The target is a bacterial DUF559 domain-containing protein.

Target sequence: MRYRRIRGTTPEIEAAARRLRANLTPAEATLWEALKGKQLDGFKFRCQHPVEQFILDFYCPSYKLVVEIDGEIHRDRQEYDQARTEKLETLGYRVIRFSNDEVIHNLGDVLERIRAQLRSP

Starting nanobody, numbered sequentially along its chain: QVQLVESGGGLVQPGGSLRLSCAASGSTFSVYSYGWYRQAPGEQRESVASMFNDGVTLYADSVKGRFTISRDNAKNTVALQMNSLKPEDTAVYYCHAFDIANRIFTYYWGQGTQVTVSS

The predicted pose of the binder on its target:
């Protein structure tokens, strides 16, 4: 109940995820166009995927790989992003992060770095 | 951090009405989204109604047309008008706040108020 682990999501998180999918940032849209439809080596990715109390930017279930695009860079955001990564890693997910600039201007490198995660056991 | 206090619960006959109120304090009220969950003995908390900070509402199918969520930004309160109450609505009702404007998705809960619908 309030003391037990919640599996699945809440209606509020599901609604938030739908709203995020309808309004991707330019970097999110750029990366999603390259990942959707199993385009990256046949692996399925999900976009704005809810897990527990989180909404993940991109998620590959086969490897429990989370790909996150960081927004504005300032101190408070870095602390939040680190705490988020630590929580997800505690739950058994692998997390790789990229900046908006990397995705927009160096997409090929971003995709190769994602591939490297998918090749790791 | 937001603090929430519910009121308005009680005993009511089937077909009756109750209005629950939730007073919020401690943080900027308009930044948060708010809602109501309920929990019957031995069951998980379930969503009843929610209102995002932009005014979009969600209702559980079991309460649509009977319950109405509203908020008063001037008074920092959220209300749940419950009409046509049924015995199945018997539960502890919890006000909650959640923040979806930041990338951290966190719930804050009140202590709950008992609603009992009994003939």
């Amino acid at each position: 109940m309030r003391y037990r682990r919640i599996r699945g999501t809440t209606p509020e998180i599901e609604a938030a995820a739908r709203r995020l999918r309808a309004n991707l940032t330019p970097a999110e849209a750029t990366l999603w166009e390259a990942l959707k439809g199993k385009q990256l080596d046949g692996f399925k990715f999900r976009c704005q995927h809810p897990v527990e109390q989180f909404i993940l930017d991109f998620y590959c279930p086969s490897y429990k790989l989370v790909v996150e695009i960081d927004g504005e860079i300032h101190r408070d955001r870095q602390e939040y992003d680190q705490a988020r990564t630590e929580k997800l890693e505690t739950l058994g997910y692998r997390v790789i992060r990229f900046s908006n600039d990397e995705v927009i201007h160096n997409l090929g490198d971003v995709l190769e770095r994602i591939r490297a995660q998918l090749r790791s056991p | 951090q937001v603090q929430l206090v519910e009121s308005g619960g009680g005993l009511v006959q089937p077909g009756g009405s109750l209005r629950l109120s939730c007073a919020a304090s401690g943080s900027t009220f308009s930044v948060y989204s708010y809602g109501w969950y309920r929990q019957a003995p031995g069951e998980q908390r379930e969503s009843v109604a929610s209102m995002f900070n932009d005014g979009v509402t969600l209702y559980a199918d079991s309460v649509k047309g009977r319950f109405t969520i509203s908020r008063d930004n001037a008074k920092n309160t959220v209300a749940l008008q419950m009409n046509s109450l049924k015995p199945e609505d018997t539960a502890v009702y919890y006000c909650h706040a959640f923040d979806i404007a930041n990338r951290i998705f966190t719930y804050y809960w009140g202590q709950g108020t008992q609603v009992t619908v009994s003939s």

All structures and binding outcomes described here are computed predictions, not measurements.

The first step makes the replacement F105W, which is predicted to decrease the nanobody's affinity sharply. Phe105, in the binder's CDR3 loop, packs against the target's Glu12, Ile13 and Ala16. With tryptophan, the model finds no reliable binding position. The larger indole ring may not fit against this stretch of helix.

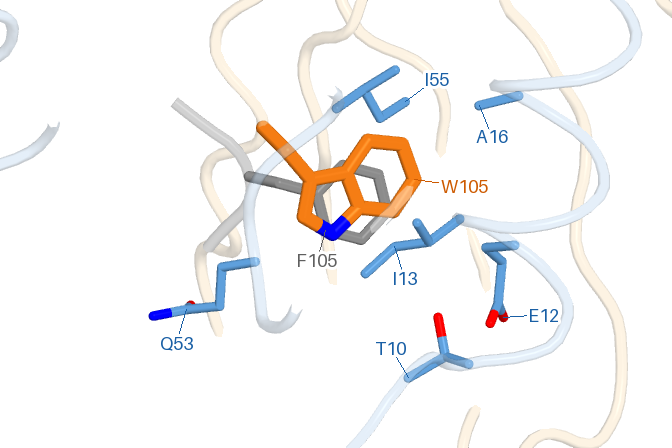
F105W, with the old side chain in gray, the new one in orange and target residues including Glu12, Ile13 and Ala16 in blue. Only one of the repeated predictions is pictured each time, with dashes for its possible hydrogen bonds; some don't hold up in repeat predictions, and the text doesn't count them.

The next step combines D54Y, F98K and F105K, and according to the model this probably lowers affinity greatly. The binder's Asp54, in CDR2, forms a salt bridge with the target's Arg19, while Phe98 and Phe105 both lie against the target's Glu12. The variant gives up that acid and both rings, and cannot be placed with confidence. Any of the three changes could be responsible.

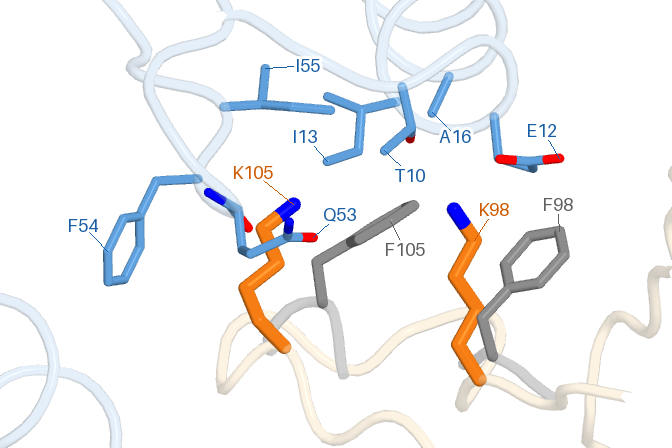
F105K and F98K, laid onto the earlier pose, near target Glu12, Ile13 and Ala16.

A variant carrying S50K, F98Y and R103N is expected to bind about as well as the best design so far, and is not kept. It sits differently on the target. The binder's Ser50 had hydrogen-bonded to Glu12, whereas Lys50 pairs with the target's Glu86, and Tyr98 lies on the target's Tyr80 and Ala83. Asn103 replaces an arginine that sat close to the target's like-charged Arg77, and bonds to Arg84 and the Ile55 backbone. Similar outcomes can thus hide different interfaces.

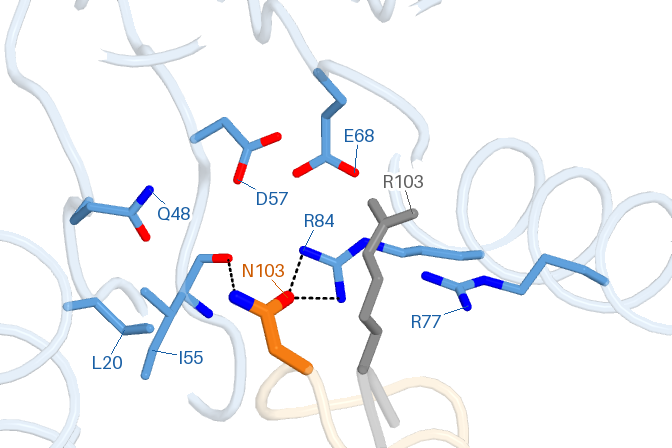
R103N among target residues including Ile55, Arg77 and Arg84.

Introduced alone into the best design so far, F98Y loosens predicted binding. It adds only a hydroxyl to the ring that packs on the target's Glu12, yet no dependable complex emerges. That polar group may be hard to accommodate in the original binding position.

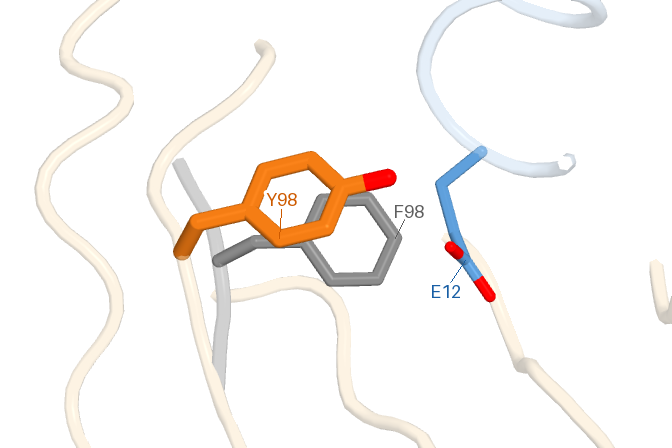
F98Y, laid onto the earlier pose, beside target Glu12.

Together, F52V, F98Y and Y107R appear in the predictions to compromise binding severely. The binder's Phe52, in CDR2, covers the target's Glu12, Ala15 and Arg19, and its Tyr107 hydrogen-bonds to Thr10 and Glu12. The variant has no trustworthy placement. Since it includes F98Y, already unfavorable alone, the effects of the other two replacements remain uncertain.

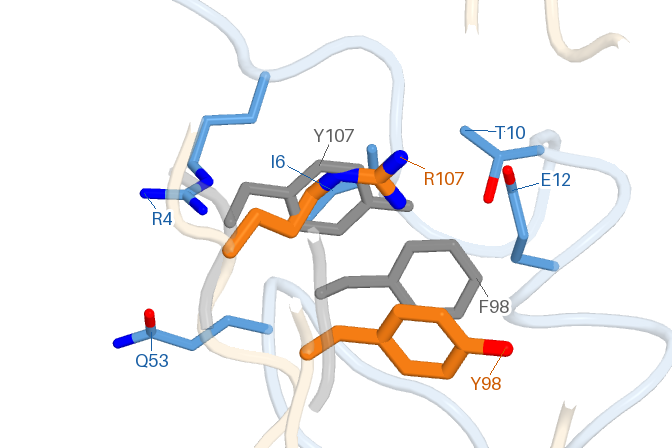
Y107R and F98Y with target residues including Thr10 and Glu12.

Applied to this binder, F98V is predicted to be roughly neutral, and is not adopted. Valine makes no steady contact with the target, and the binder's Ser47 and Phe105 also lose contacts with Glu12, while its Tyr37 gains one with the target's Ile6. The ring at position 98 therefore seems dispensable.

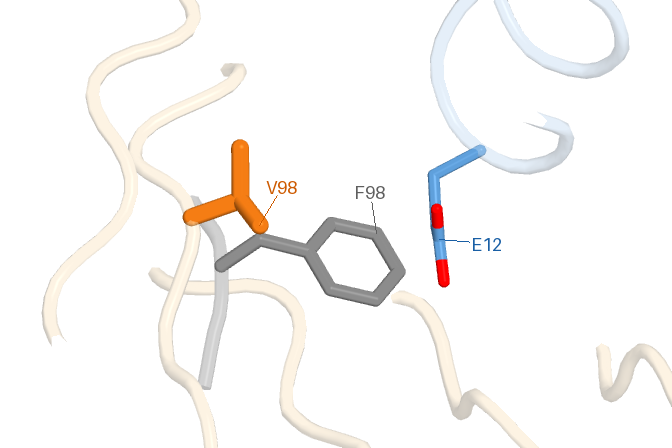
F98V beside target Glu12.

The S30G replacement leaves the nanobody's computed affinity essentially unchanged, so serine stays. Neither residue at this CDR1 position touches the target consistently, which probably explains the indifference.

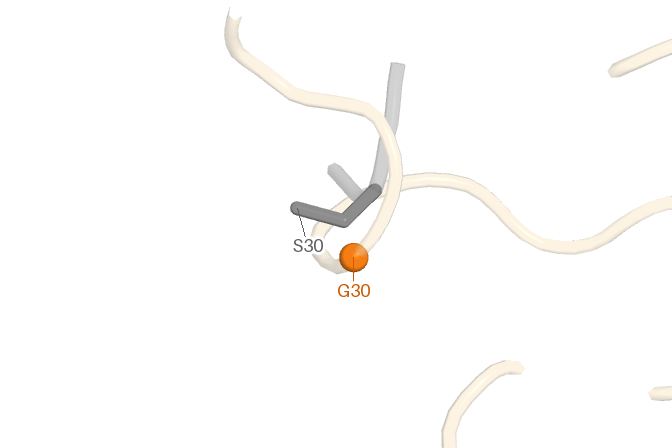
S30G, with no target residue close enough to be drawn.

According to the model, F98W probably does not alter affinity either, and it is set aside. Tryptophan still packs on the target's Glu12. The binder's Ile100 gains contact with the target's Ile55, while its Tyr107 loses a hydrogen bond to Glu12. With both valine and tryptophan tolerated, tyrosine's difficulty at position 98 seems to lie in its hydroxyl rather than its size.

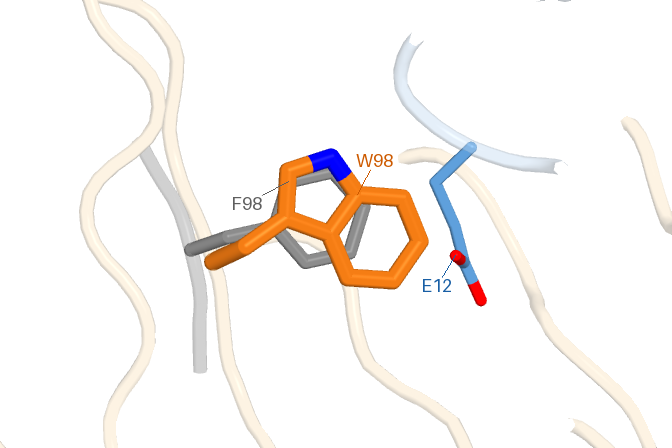
F98W beside target Glu12.

Compared with the best design so far, the I104F variant is predicted to bind more tightly, and it is carried forward. In CDR3, Ile104 rested on the target's Tyr80, whereas phenylalanine lies against Gln53 and Phe54 at the start of a target strand. The binder's neighboring Phe105 also gains a backbone hydrogen bond to Gln53. The flat ring plausibly helps seat the loop along this strand.

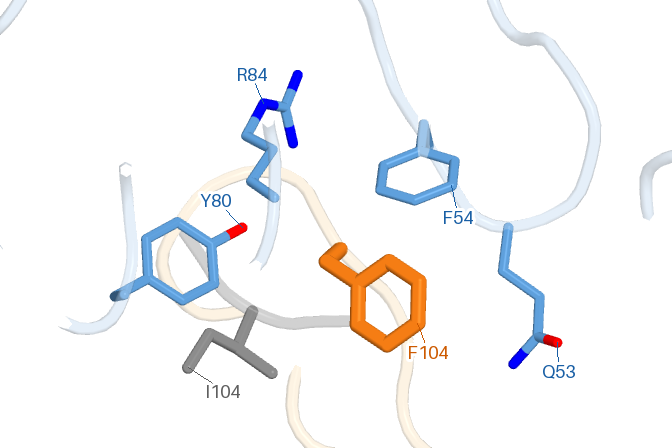
I104F with target Gln53, Phe54, Tyr80 and Arg84.

Built into this design, R103D, F105A and Y107H greatly weaken modelled binding. The binder's Arg103 now forms a salt bridge with the target's Asp57, Phe105 spans the helix at Ile13 and the strand at Ile55, and Tyr107 bonds to Thr10 and Glu12. Reversing a charge, removing one ring and altering another leaves no credible complex, though the blame cannot be divided.

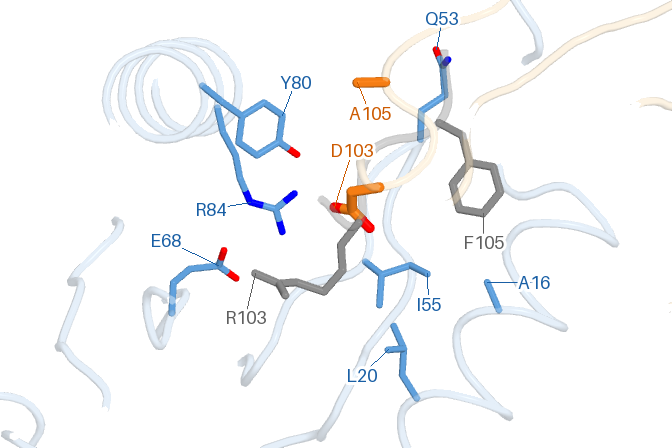
R103D and F105A, laid onto the earlier pose, near target Ala16, Leu20, Gln53 and Ile55.

In the predictions, Y108D appears to compromise binding. The binder's Tyr108, in CDR3, packs on Tyr3 near the target's N terminus, and the aspartate variant cannot be positioned reliably. A short, charged side chain is presumably a poor substitute in a contact between aromatic rings.

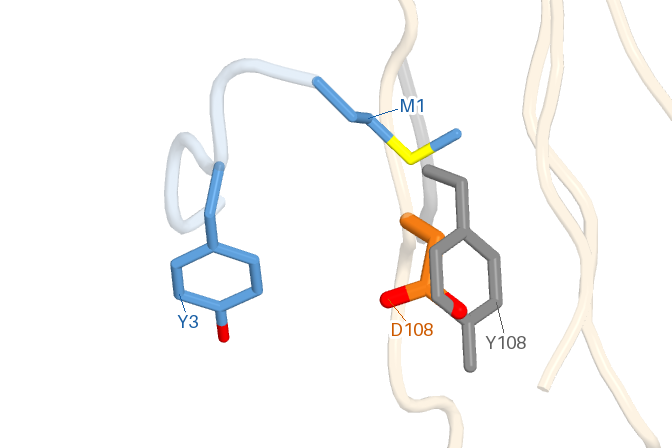
Y108D with target Met1 and Tyr3.

On its own, R103D is predicted to be detrimental to binding. Aspartate keeps the backbone hydrogen bonds to the target's Ile55 and Arg84, but loses the packing on Leu20 and puts a negative charge beside Asp57, formerly a salt-bridge partner. This repulsion likely outweighs any relief from removing arginine near the target's Arg77 and Arg84.

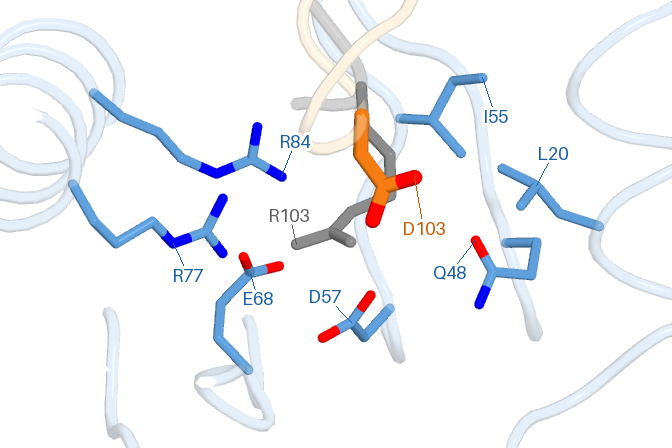
R103D among target residues including Leu20, Ile55, Asp57 and Arg84.

At the same position, R103K increases the binder's predicted affinity, giving a new best design so far. Lysine retains arginine's packing on the target's Leu20 and Ile55, its backbone bonds and its salt bridge to Asp57. It adds a salt bridge to Glu28 and a hydrogen bond to Gln48, and avoids the close approach to Arg77 and Arg84. Its compact charged tip seems to reach the acids better than arginine's broad guanidinium group does.

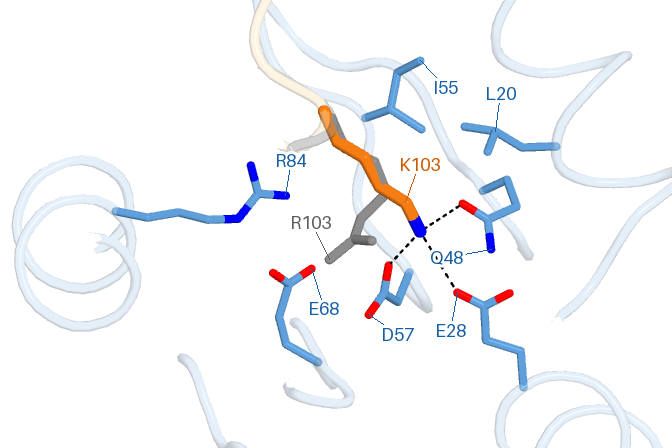
R103K among target residues including Glu28, Gln48, Ile55 and Asp57.

The model suggests that F52L probably lowers affinity. In the best design so far, the binder's Phe52 lies on the target's Glu12 and Ala15, but leucine touches only Arg19. Elsewhere, the binder's Leu58 picks up contact with Glu12, and its Arg45 comes close to the target's like-charged Arg4. A broad ring may cover this helix better than a branched chain.

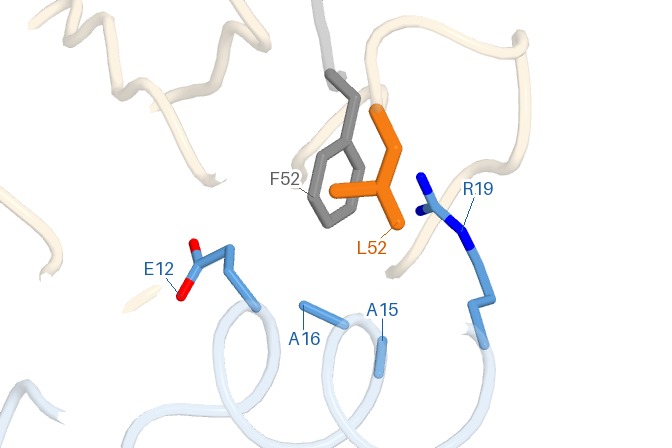
F52L with target Glu12, Ala15, Ala16 and Arg19.

Set against the best design so far, the F104L variant is expected to bind more weakly. Leucine still meets the target's Gln53 and Phe54 and even adds Tyr80, but the backbone hydrogen bond that the binder's Phe105 gained with Gln53 disappears. That bond was also missing with isoleucine, which suggests that the shape of residue 104 matters more than hydrophobicity alone.

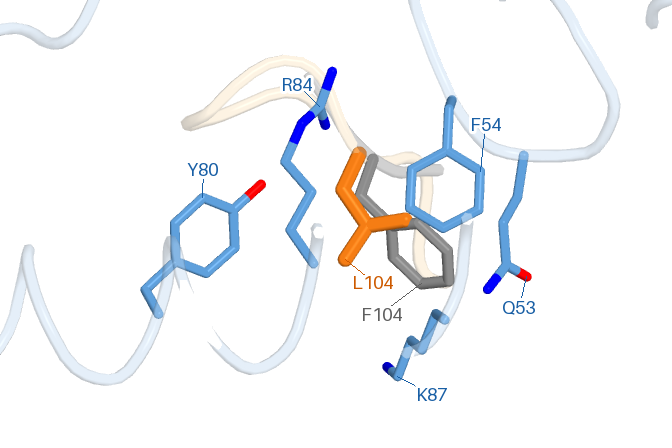
F104L with target residues including Gln53, Phe54 and Tyr80.

Introduced together, I100Y, F104W and Y107S tighten predicted binding, and all three are carried forward. The binder's Ile100 only grazed the target, whereas Tyr100 packs on Ala16 and Leu20 and hydrogen-bonds to Arg19. Trp104 extends beyond Gln53 and Phe54 to the target's Ala83, Arg84 and Lys87. Ser107 gives up the bonds to Thr10 and Glu12, and there are other losses, including the backbone bond from the binder's Asn102 to Arg84. This step alone cannot show which replacement helps.

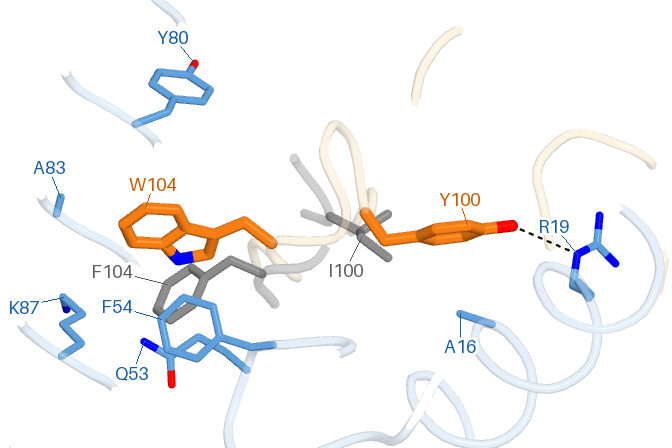
F104W and I100Y with target residues including Ala16, Arg19, Phe54 and Lys87.

Next, F105I appears to compromise computed binding. Isoleucine keeps the backbone pairing with the target's Gln53 and the packing on Ile13, and adds Ile55, but no longer reaches Glu12. Given the earlier tryptophan result, phenylalanine seems to have the size and shape this space between helix and strand requires.

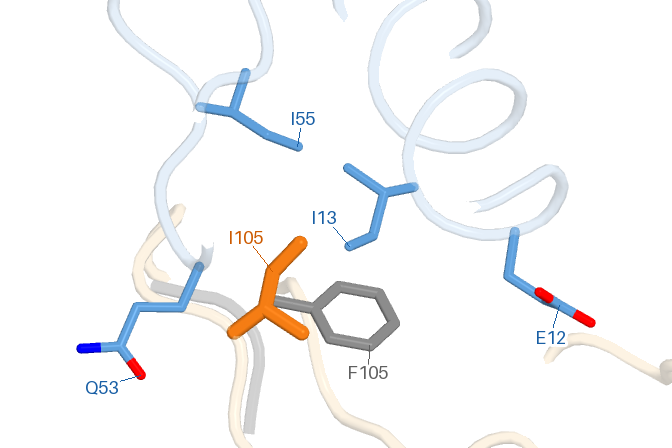
F105I with target Glu12, Ile13, Gln53 and Ile55.

Applied to the best design so far, W104F is predicted to be beneficial, and it is kept. Phenylalanine surrenders the contacts with the target's Ala83, Arg84 and Lys87, but the binder regains backbone hydrogen bonds from Asn102 to Arg84 and from Phe105 to Gln53. The smaller ring probably lets the loop settle better despite touching less. The earlier three-part gain therefore traces to I100Y and Y107S, whose separate effects remain untested.

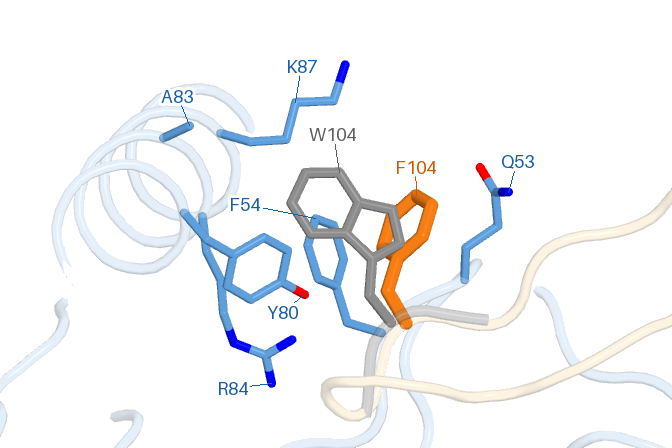
W104F with target residues including Gln53, Phe54, Arg84 and Lys87.

The combination of F52V, L58N and Y100R steeply decreases the nanobody's predicted affinity. The binder's Phe52, Leu58 and Tyr100 together cover the target helix at Ala15, Ala16, Arg19 and Leu20. The replacements shrink one side chain, make another polar and may bring a positive charge near Arg19. No reliable complex is found, and no single cause can be isolated.

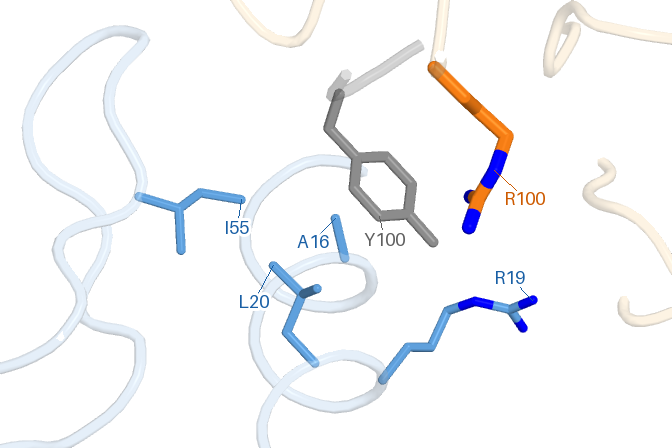
Y100R, laid onto the earlier pose, near target Ala16, Arg19, Leu20 and Ile55.

The best design overall carries I100Y, R103K, I104F and Y107S. It has a confidently modelled interface and is predicted to bind far better than the starting nanobody.

Final sequence: QVQLVESGGGLVQPGGSLRLSCAASGSTFSVYSYGWYRQAPGEQRESVASMFNDGVTLYADSVKGRFTISRDNAKNTVALQMNSLKPEDTAVYYCHAFDYANKFFTSYWGQGTQVTVSS

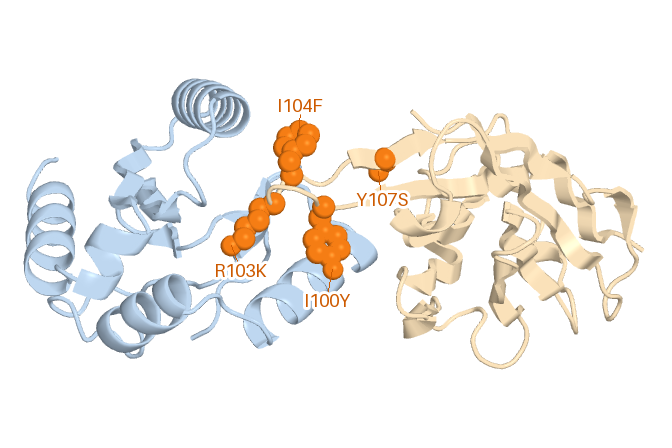
The final complex, with the target in pale blue, the binder in pale orange and the side chains that differ from the start as orange spheres.

For this target, the predictions favor a binder that grips both the helix from Pro11 to Leu20 and the stretch from Gln53 to Asp57. On the helix, the binder's Tyr37, Ser47 and Ser50 offer hydroxyls to Glu12, and its Asp54 offers a negative charge to Arg19, although none was tested alone. Phe52 and Tyr100 supply rings that cover the helix's small alanines, with Leu58 alongside. Position 98 accepts nonpolar side chains of varied size, and Tyr107 can give way to serine, at least in the presence of Tyr100.

Along the strand, the predictions favor lysine at binder position 103, reaching the target's Glu28 and Asp57, and phenylalanine at both 104 and 105, where the loop's backbone bonds to Gln53. They disfavor aspartate at 103 or 108, tyrosine alone at 98, the branched aliphatic residues tried at 52, 104 and 105, and tryptophan in place of phenylalanine at 104 or 105. Side chains that preserve the loop's backbone hydrogen bonds appear to serve better here than those that simply touch more of the target.